# Mutating an antibody Fv against a response regulator receiver

The binder covered one helix of a response regulator receiver from Thermodesulfobacteriota, along with a neighbouring loop and the start of another helix. Charged and polar side chains lined that surface beside a hydrophobic patch. The structures and binding changes described here were all predicted, and none was measured.

Target sequence: MNKSIRVLVVDDEDRFRENIVRILNDCGLEAEGAEDGEQALNLVKEYEFDVILLDMKMPGLSGEGTLRSMRSTGIDAEVVVLTGHASVSGALSMMELGAFDYLLKPASVSEMLRKVKLAGEKKRQRNKRSASRNMKSDMD

Starting Fv: VH: QVQLVQSGSELKKPGASVKVSCKASEYTFTFFILNWVKQAPGQGFEWMGWILLEDDFGTYAQGFTGRFVFSLDTSVSTAYLQISSLKAEDTATYYCANWDVPGLAYWGQGTTVTVSS VL: DVVMTQTPPSLPVNPGEPASISCRSSQSRPPKPRHERLHWYLQKPGQSPQLLIYKTKKNFSGVPDRFSGSGSGTDFTLKISWVEAEDVGVYFCSQDGGSPITFGGGTKLEIK

Here is the predicted structure of the unmutated complex.
Amino acid sequence: MNKSIRVLVVDDEDRFRENIVRILNDCGLEAEGAEDGEQALNLVKEYEFDVILLDMKMPGLSGEGTLRSMRSTGIDAEVVVLTGHASVSGALSMMELGAFDYLLKPASVSEMLRKVKLAGEKKRQRNKRSASRNMKSDMD
Amino acid sequence: QVQLVQSGSELKKPGASVKVSCKASEYTFTFFILNWVKQAPGQGFEWMGWILLEDDFGTYAQGFTGRFVFSLDTSVSTAYLQISSLKAEDTATYYCANWDVPGLAYWGQGTTVTVSS
Amino acid sequence: DVVMTQTPPSLPVNPGEPASISCRSSQSRPPKPRHERLHWYLQKPGQSPQLLIYKTKKNFSGVPDRFSGSGSGTDFTLKISWVEAEDVGVYFCSQDGGSPITFGGGTKLEIK
């Protein structure tokens, strides 16, 4: 059985977050939600995710702060940034931090799924290359 | 409050088709997830899948991927369930329901389809 | 699919008496930031279902405090502290923590 792409949806708006989680799960992905950056950081310590949909503006720890903290602890899930029109420059800054892409709110479900699936594929290809390097290193 | 108003009950013969409508009003959010749910006479509920009201996108539960088609007319905020090649086992009340944070919070009044020789 | 098993299938009660309905799921959903997504619905005679309790223990808008939900893991309970005539109907539990959404077989509550 192929493993479903695992997605963490990080957004402080309950309706938006939970609707996305439901949509992704019913489309064959494995999604769960985090209501803020701190909850997201706790979850990524306990569970491996392929893709993180990360809201830019959240109370407390921001989307940028969340991404920085994930990278500093070695979390390499691909990040798709959720941004409003007023936050596009911040989303571009997160692209410089290595985010995979961004989605301008409100995005269609089809566009969201496409970007999530592309991000998930990139993560899986990186895992394959990592496994190959480890095998080669062990032989050396 | 979200309101869902469905079309009237239908009496059909085996092999015919039916199209049930569900008009949504008084909602203001994106990703309005409109579910279809079947209740056979004297039975519980069977989830059929959903369609988004604003985006012609949806998914079907297993067992509802053939003769069942969800469609949308965005100009009147109305979703449709079409059932083709009707069988006796399709006799049921069909509900549209909005999925939201508390689950299936808002339901239409139901449309009873009776398939009889 | 997650199978939801309700007991009892029929529940006759006198007005003013308490009532209790059990729901058991075939699979446990691990605790996550989402609360256990187990909901309770009432279908009154001739009506569509109405949501009573969501996420195990939260009363939906307009639902009296005499209704309460509890449970965890695979075992869940709906309690009515005292039954009124308007409570007659069929009660269903449902989970939407995974796909597909599934429902219990129902409990018909009747006044003796």
């Amino acid at each position: 059985m192929n493993k479903s792409i695992r997605v963490l949806v990080v957004d402080d708006e309950d309706r938006f977050r939970e609707n996305i989680v439901r949509i992704l799960n019913d489309c064959g992905l494995e999604a769960e939600g985090a209501e803020d950056g701190e909850q997201a950081l706790n979850l990524v310590k306990e569970y491996e995710f392929d893709v993180i949909l990360l809201d830019m503006k959240m109370p407390g720890l921001s989307g940028e702060g969340t991404l920085r903290s994930m990278r500093s602890t070695g979390i390499d899930a691909e990040v798709v940034v959720l941004t409003g029109h007023a936050s596009v420059s911040g989303a571009l800054s997160m692209m410089e931090l290595g985010a995979f892409d961004y989605l301008l709110k409100p995005a269609s479900v089809s566009e969201m799924l496409r970007k999530v699936k592309l991000a998930g594929e990139k993560k899986r290809q990186r895992n394959k290359r990592s496994a190959s390097r480890n095998m080669k290193s062990d032989m050396d | 409050q979200v309101q869902l108003v469905q079309s009237g009950s239908e009496l059909k013969k085996p092999g015919a088709s039916v199209k049930v409508s569900c008009k949504a009003s008084e909602y203001t959010f994106t990703f309005f997830i409109l579910n279809w749910v079947k209740q056979a006479p004297g039975q519980g509920f069977e989830w059929m899948g959903w369609i988004l009201l604003e985006d012609d996108f949806g998914t079907y539960a297993q067992g509802f991927t053939g003769r069942f088609v969800f469609s949308l007319d965005t100009s009147v905020s109305t979703a449709y369930l079409q059932i083709s090649s009707l069988k006796a086992e399709d006799t049921a009340t069909y509900y549209c329901a909005n999925w939201d944070v508390p689950g299936l919070a808002y339901w239409g009044q139901g449309t009873t389809v009776t398939v009889s020789s | 699919d997650v199978v939801m098993t309700q007991t009892p299938p029929s529940l006759p009660v006198n007005p003013g008496e308490p009532a209790s309905i059990s729901c058991r799921s075939s699979q446990s959903r691990p605790p996550k930031p989402r609360h256990e997504r187990l909901h309770w619905y009432l279908q009154k005679p001739g009506q569509s279902p109405q949501l009573l309790i969501y996420k195990t223990k939260k009363n939906f808008s307009g639902v009296p405090d005499r209704f309460s939900g509890s449970g965890s893991g695979t075992d869940f309970t709906l309690k009515i502290s005292w039954v009124e005539a308007e409570d007659v109907g069929v009660y269903f539990c449902s989970q939407d923590g995974g796909s597909p959404i599934t429902f219990g077989g129902g409990t018909k509550l009747e006044i003796k």

Binder residues carry H: or L: for the heavy or light chain, and target residues have no prefix. Numbering is sequential along each chain. Each step was built on and compared with the reference, meaning the best design up to then.

## 1. H:T59S and H:D100E

The binder was altered by H:T59S, at a CDR-H2 residue that grazed D26, and H:D100E, at a CDR-H3 residue that lay against R15 in a salt bridge. Its predicted grip was thereby greatly loosened.

The new residues kept those contacts, but neighbouring H:V101 lost D14 and R15. The longer acid may have nudged the loop, though neither mutation was tested alone.

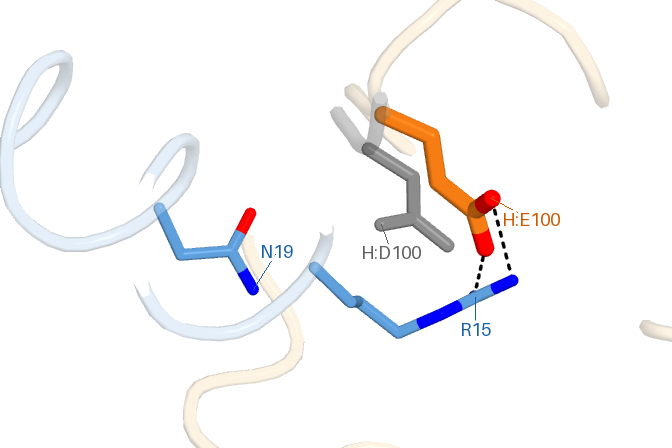
H:D100E beside R15 and N19, with the old side chain in gray, the new one in orange and target residues in blue. Dashes in these pictures mark polar contacts in a single prediction; the text counts only contacts that most of the models share.

## 2. H:F31G and L:I101V

H:F31 in CDR-H1 rested on F16, I20, I23 and V109, with a backbone hydrogen bond to N19, while L:I101 in CDR-L3 leaned on R22. With H:F31G and L:I101V introduced, the computed verdict was severe impairment.

Glycine only brushed N19, and valine hardly reached R22. Stripping the ring from the hydrophobic patch was probably the larger cost.

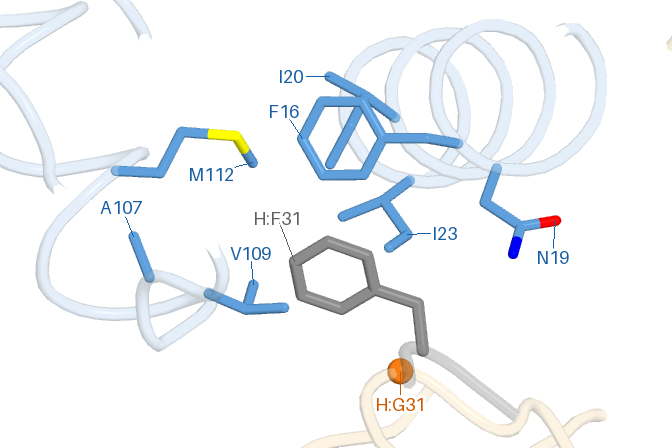
H:F31G with F16, N19, I20, I23, A107, V109 and M112.

## 3. H:F29V and L:D96E

H:F29 in CDR-H1 sat against R15, and L:D96 in CDR-L3 hydrogen-bonded to R22 through its backbone. In the H:F29V, L:D96E variant, predicted recognition was far poorer.

Valine still touched R15, and glutamate formed a salt bridge with R22. However, H:W99 lost E18 and N19, and H:D100 no longer nestled against R15. The new charge pair apparently could not repay a looser CDR-H3.

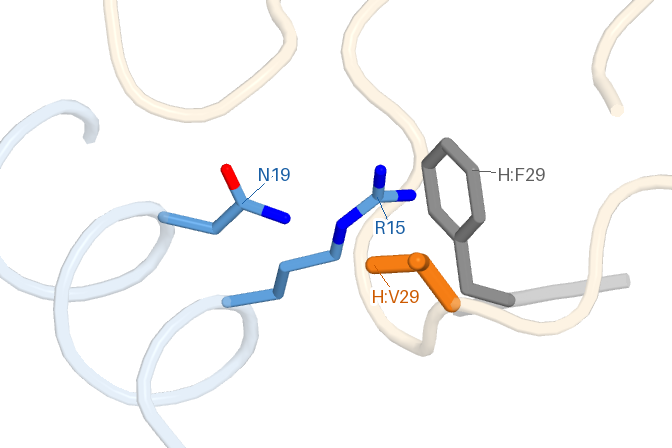
H:F29V with R15 and N19.

## 4. H:W99D and L:D96N

H:W99D replaced the CDR-H3 indole lying across E18, N19 and R22, and L:D96N changed the residue whose backbone bonded to R22. The pair was worth a look because it sharply impaired modelled binding.

The new aspartate bridged to R22 and H:N35 gained a hydrogen bond there, but L:N96 made no lasting contact and L:S99 lost its bond to D26. A small acid was likely a poor substitute for a broad ring covering the helix.

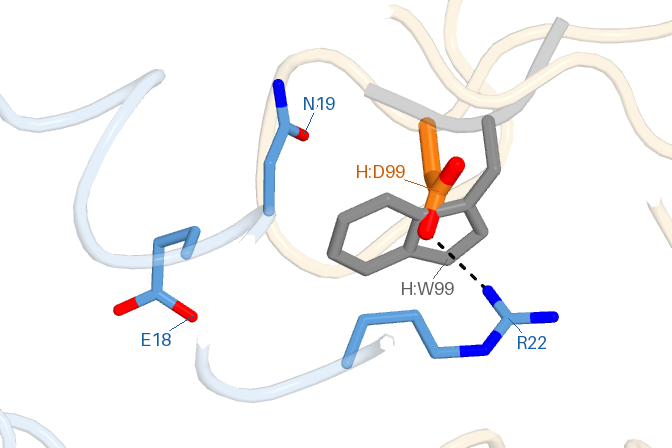
H:W99D with E18, N19 and R22.

## 5. H:L34I and H:D100E

H:L34I changed a CDR-H1 residue with no consistent target contact, and H:D100E lengthened the partner of R15. This variant was predicted to leave the binder much less able to bind.

H:I34 stayed off the target, and glutamate kept the salt bridge without the close packing. H:V101 lost E18, and L:D96 lost its bond to R22. Either mutation could have disturbed the loops indirectly.

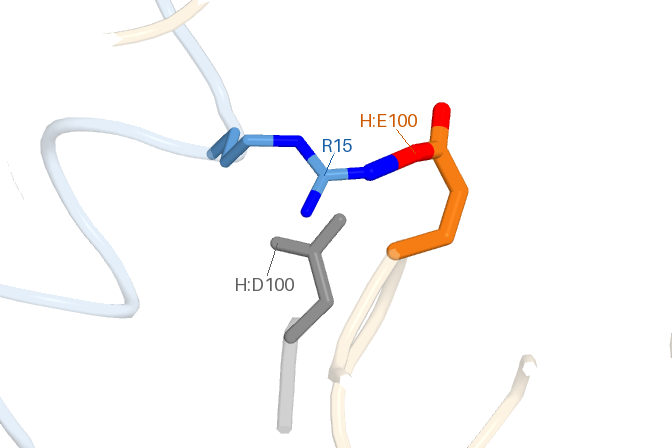
H:D100E near R15, with the old binder superimposed on the new pose.

## 6. H:L52Y and L:P33F

H:L52 in CDR-H2 touched V109, and L:P33 in CDR-L1 skimmed E32. H:L52Y with L:P33F was, by prediction, a large setback.

Tyrosine contacted S108 and V109 and bonded to the A107 backbone, while phenylalanine settled against E32. Yet H:F31 lost V109, and CDR-H3 lost packing against E18 and R15. The bulkier residue at H:52 may have crowded its neighbours.

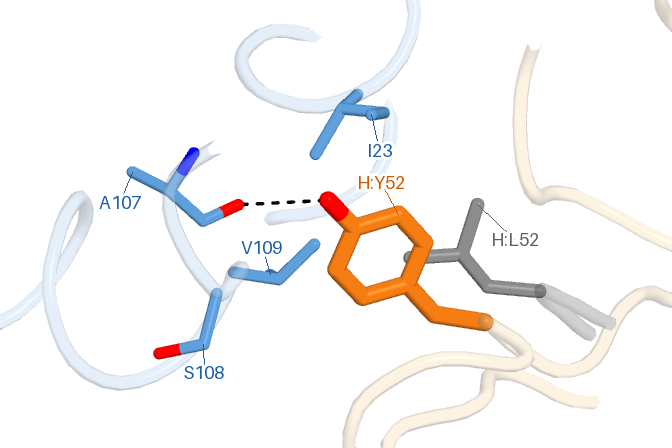
H:L52Y with I23, A107, S108 and V109.

## 7. H:L52F and H:V101F

The binder was altered by H:L52F, beside V109, and H:V101F, where valine met D14, R15 and E18. Its modelled grip was weakened greatly.

Both rings kept those partners, hydrogen bonds to N19 appeared from H:D100 and the H:F101 backbone, and L:P31 reached E32. Against that, H:F29 left R15 and the salt bridge between L:K55 and E18 broke. The added bulk perhaps displaced more useful interactions.

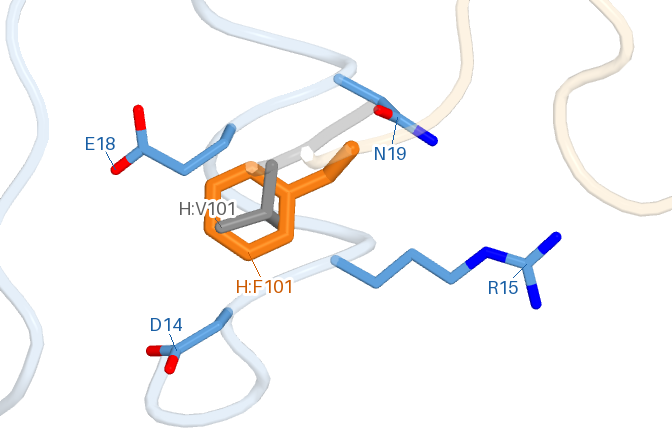
H:V101F with D14, R15, E18 and N19.

## 8. H:F29L and H:D55E

H:F29 lay against R15, and H:D55 in CDR-H2 bonded to the V109 backbone. With H:F29L and H:D55E introduced, the predicted verdict was essentially no change.

Leucine let go of R15, though the H:T30 backbone bonded to it. Glutamate rested on S108 and V109 and hydrogen-bonded to V109 and S110, at a helix start, where acids are often welcome. Those gains may have offset the losses, which included contacts with D14, R22 and D26.

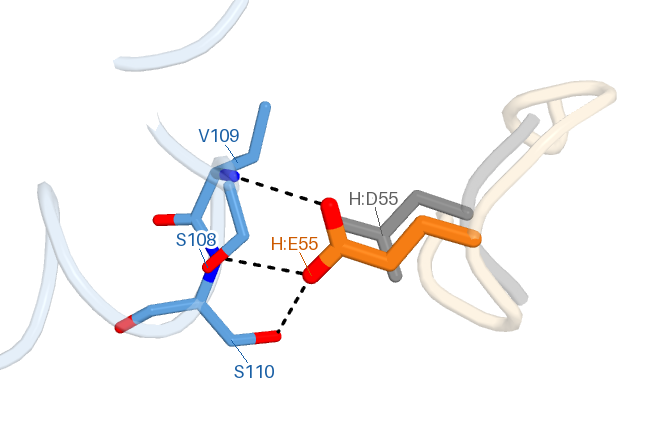
H:D55E with S108, V109 and S110.

## 9. H:F31Y and H:L52F

H:F31Y added a hydroxyl to the ring on the hydrophobic patch, and H:L52F enlarged the leucine touching V109. In this variant, computed recognition was far poorer.

Tyrosine bonded to the A107 backbone and kept F16, N19 and I20, but lost I23 and V109. H:F52 held V109, while contacts with R15 and R22 thinned. The two rings possibly competed for room.

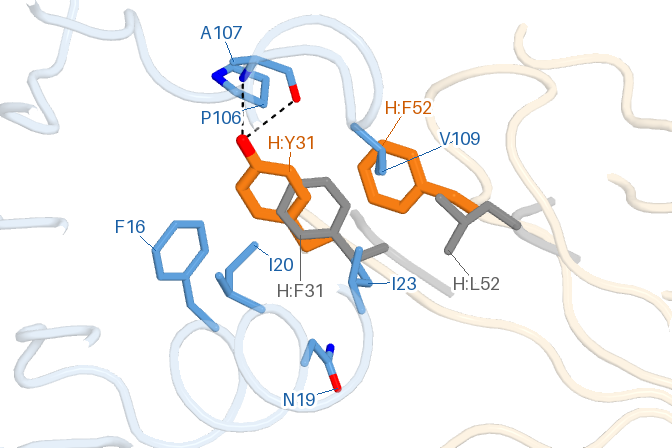
H:F31Y and H:L52F with F16, N19, I20, I23, P106, A107 and V109.

## 10. H:I33K and L:K55R

H:I33 in CDR-H1 contacted N19 and I23, and L:K55 in CDR-L2 paired with E18. H:I33K with L:K55R deserved attention because it badly impaired predicted binding.

Lysine retained only I23, and arginine scarcely reached E18. A positive charge between hydrophobic I23 and positive R22 was plausibly unfavorable, and the lost salt bridge may have added to the cost.

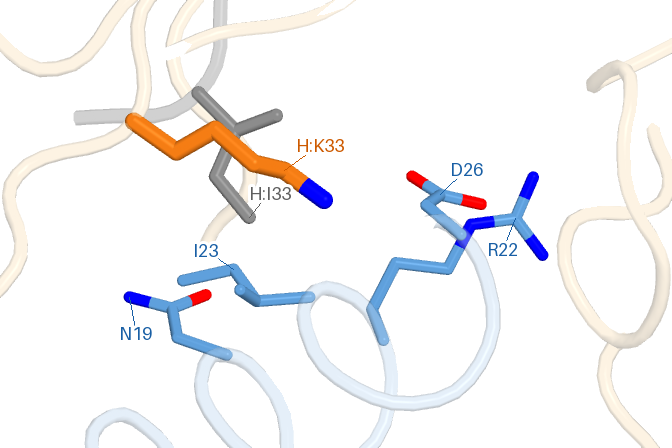
H:I33K with N19, R22, I23 and D26.

## 11. H:L52I and L:P33I

H:L52I reshaped the side chain against V109, and L:P33I replaced the proline skimming E32. The variant was expected to leave the binder about as able to bind as the reference.

H:I52 touched I23 as well as V109, L:I33 rested on E32, and H:D55 moved against V109. An aliphatic residue of the same size seemed to fit at H:52, although the extra contacts brought no clear benefit.

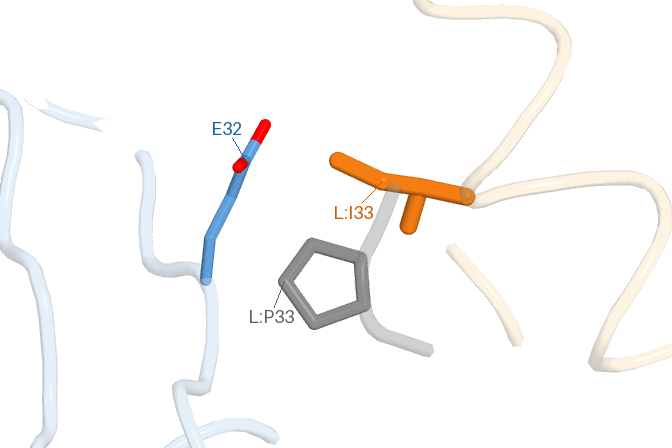
L:P33I near E32, with the old binder overlaid on the new pose.

## 12. H:L52F and L:I101P

H:L52 touched V109, and L:I101 supported R22. H:L52F with L:I101P was likely a setback for binding, though milder than the earlier ones.

The binder repositioned, with phenylalanine on S108 and V109 and proline only brushing R22 and D26. It gained contacts at C27, A107 and S110 but lost some at E18 and N19. Every variant with a ring at H:52 had fared worse, suggesting limited room, though each carried another mutation.

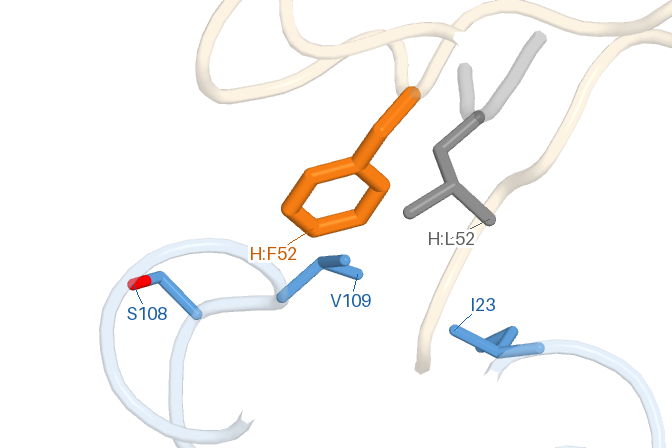
H:L52F with I23, S108 and V109.

## 13. H:D100E and L:G98D

The binder was altered by H:D100E, opposite R15, and L:G98D, at a CDR-L3 glycine whose backbone bonded to R22. Its predicted grip stayed much as it was.

Glutamate kept the salt bridge, while L:D98 merely grazed R22. H:T30 bonded to R15, H:F29 left it, and H:V101 lost D14. Glutamate at H:100 could thus be tolerated, and the contacts did not explain why steps 1 and 5 differed so much.

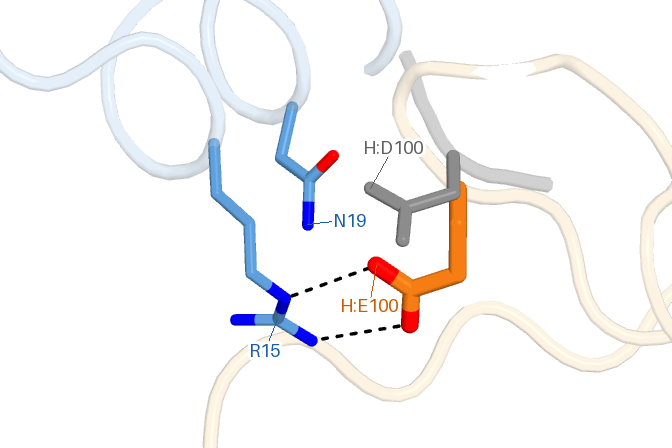
H:D100E with R15 and N19.

## 14. H:F29Y and H:F31Y

H:F29 lay against R15, and H:F31 covered F16, I20, I23 and V109 while its backbone bonded to N19. With H:F29Y and H:F31Y introduced, the computed verdict was improvement, and this became the reference.

Both tyrosines kept the old contacts, and H:Y31 added a hydrogen bond to the A107 backbone. L:P31 also reached E32, and L:R34 bonded to the A31 backbone. Unlike in step 9, the hydroxyl found its partner without sacrificing I23 or V109, perhaps because H:52 remained leucine. Neither tyrosine could be credited alone.

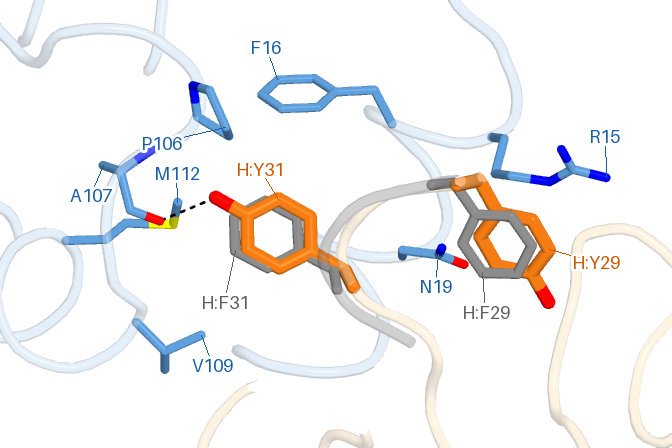
H:F31Y and H:F29Y with R15, F16, N19, P106, A107, V109 and M112.

## 15. H:I33L and L:K32P

In the new reference, H:I33 touched N19, R22 and I23, and L:K32 in CDR-L1 grazed Y47. In the H:I33L, L:K32P variant, predicted recognition was better, so it became the reference with both tyrosines retained.

Leucine held R22 and I23 but not N19, and proline only brushed L43. The contacts did not explain the gain, though leucine may have fitted more comfortably or proline may have stiffened its loop.

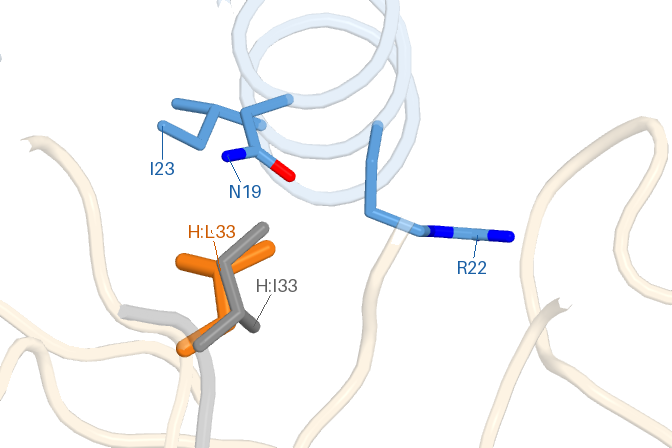
H:I33L with N19, R22 and I23.

## 16. H:L33V and H:D100E

H:L33V shortened the residue against R22 and I23, and H:D100E extended the acid paired with R15. The pair was instructive because it greatly impaired modelled binding, leaving the reference unchanged.

Valine reached only I23, while glutamate lay against R15 and kept the bridge. H:Y31 and H:W99 lost packing against N19, although H:W99 gained a hydrogen bond to it. H:W99 also left E18, and L:R37 came close to the like-charged R22. Valine may have been too short to support this cluster.

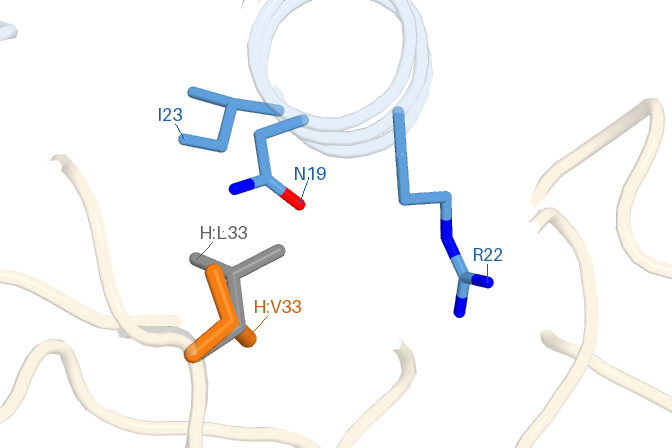
H:L33V with N19, R22 and I23.

## The best design and what this target wants

The best design came from step 15 and carried H:F29Y, H:F31Y, H:I33L and L:K32P. It was predicted to bind better than the start, with a confidently modelled interface.

Final Fv: VH: QVQLVQSGSELKKPGASVKVSCKASEYTYTYFLLNWVKQAPGQGFEWMGWILLEDDFGTYAQGFTGRFVFSLDTSVSTAYLQISSLKAEDTATYYCANWDVPGLAYWGQGTTVTVSS VL: DVVMTQTPPSLPVNPGEPASISCRSSQSRPPPPRHERLHWYLQKPGQSPQLLIYKTKKNFSGVPDRFSGSGSGTDFTLKISWVEAEDVGVYFCSQDGGSPITFGGGTKLEIK

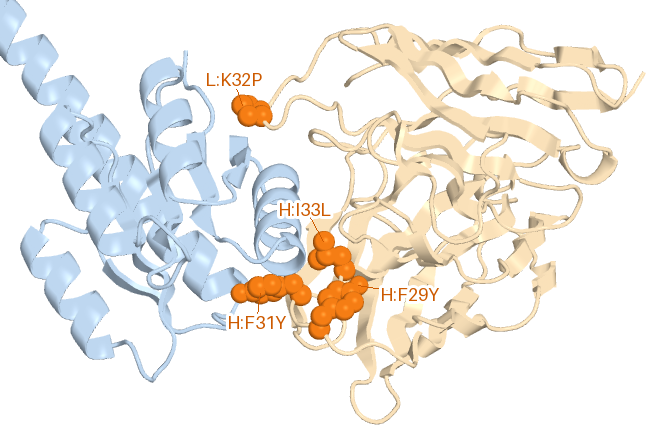
The whole final complex, with the target in pale blue, the binder in pale orange and side chains that differ from the start as orange spheres.

The predictions favored an aromatic at H:31 over F16, I20, I23 and V109, preferably a tyrosine that also reached the A107 backbone. Around it they favored tyrosine at H:29 against R15, leucine at H:33 against R22 and I23, and leucine or isoleucine at H:52 against V109.

Along the helix, the favored design kept H:W99 across E18, N19 and R22, compact H:V101 beside it, and salt bridges from H:D100 to R15 and L:R37 to E18. CDR-L3 held R22, H:W50 and L:S99 bonded to D26, and H:F57 covered C27, V109 and L113.

The predictions argued against rings at H:52 or H:101, lysine or valine at H:33, and removal of the rings at H:31 or H:99, although every mutation was tested with a partner. New salt bridges or hydrogen bonds generally did not pay when existing packing was lost.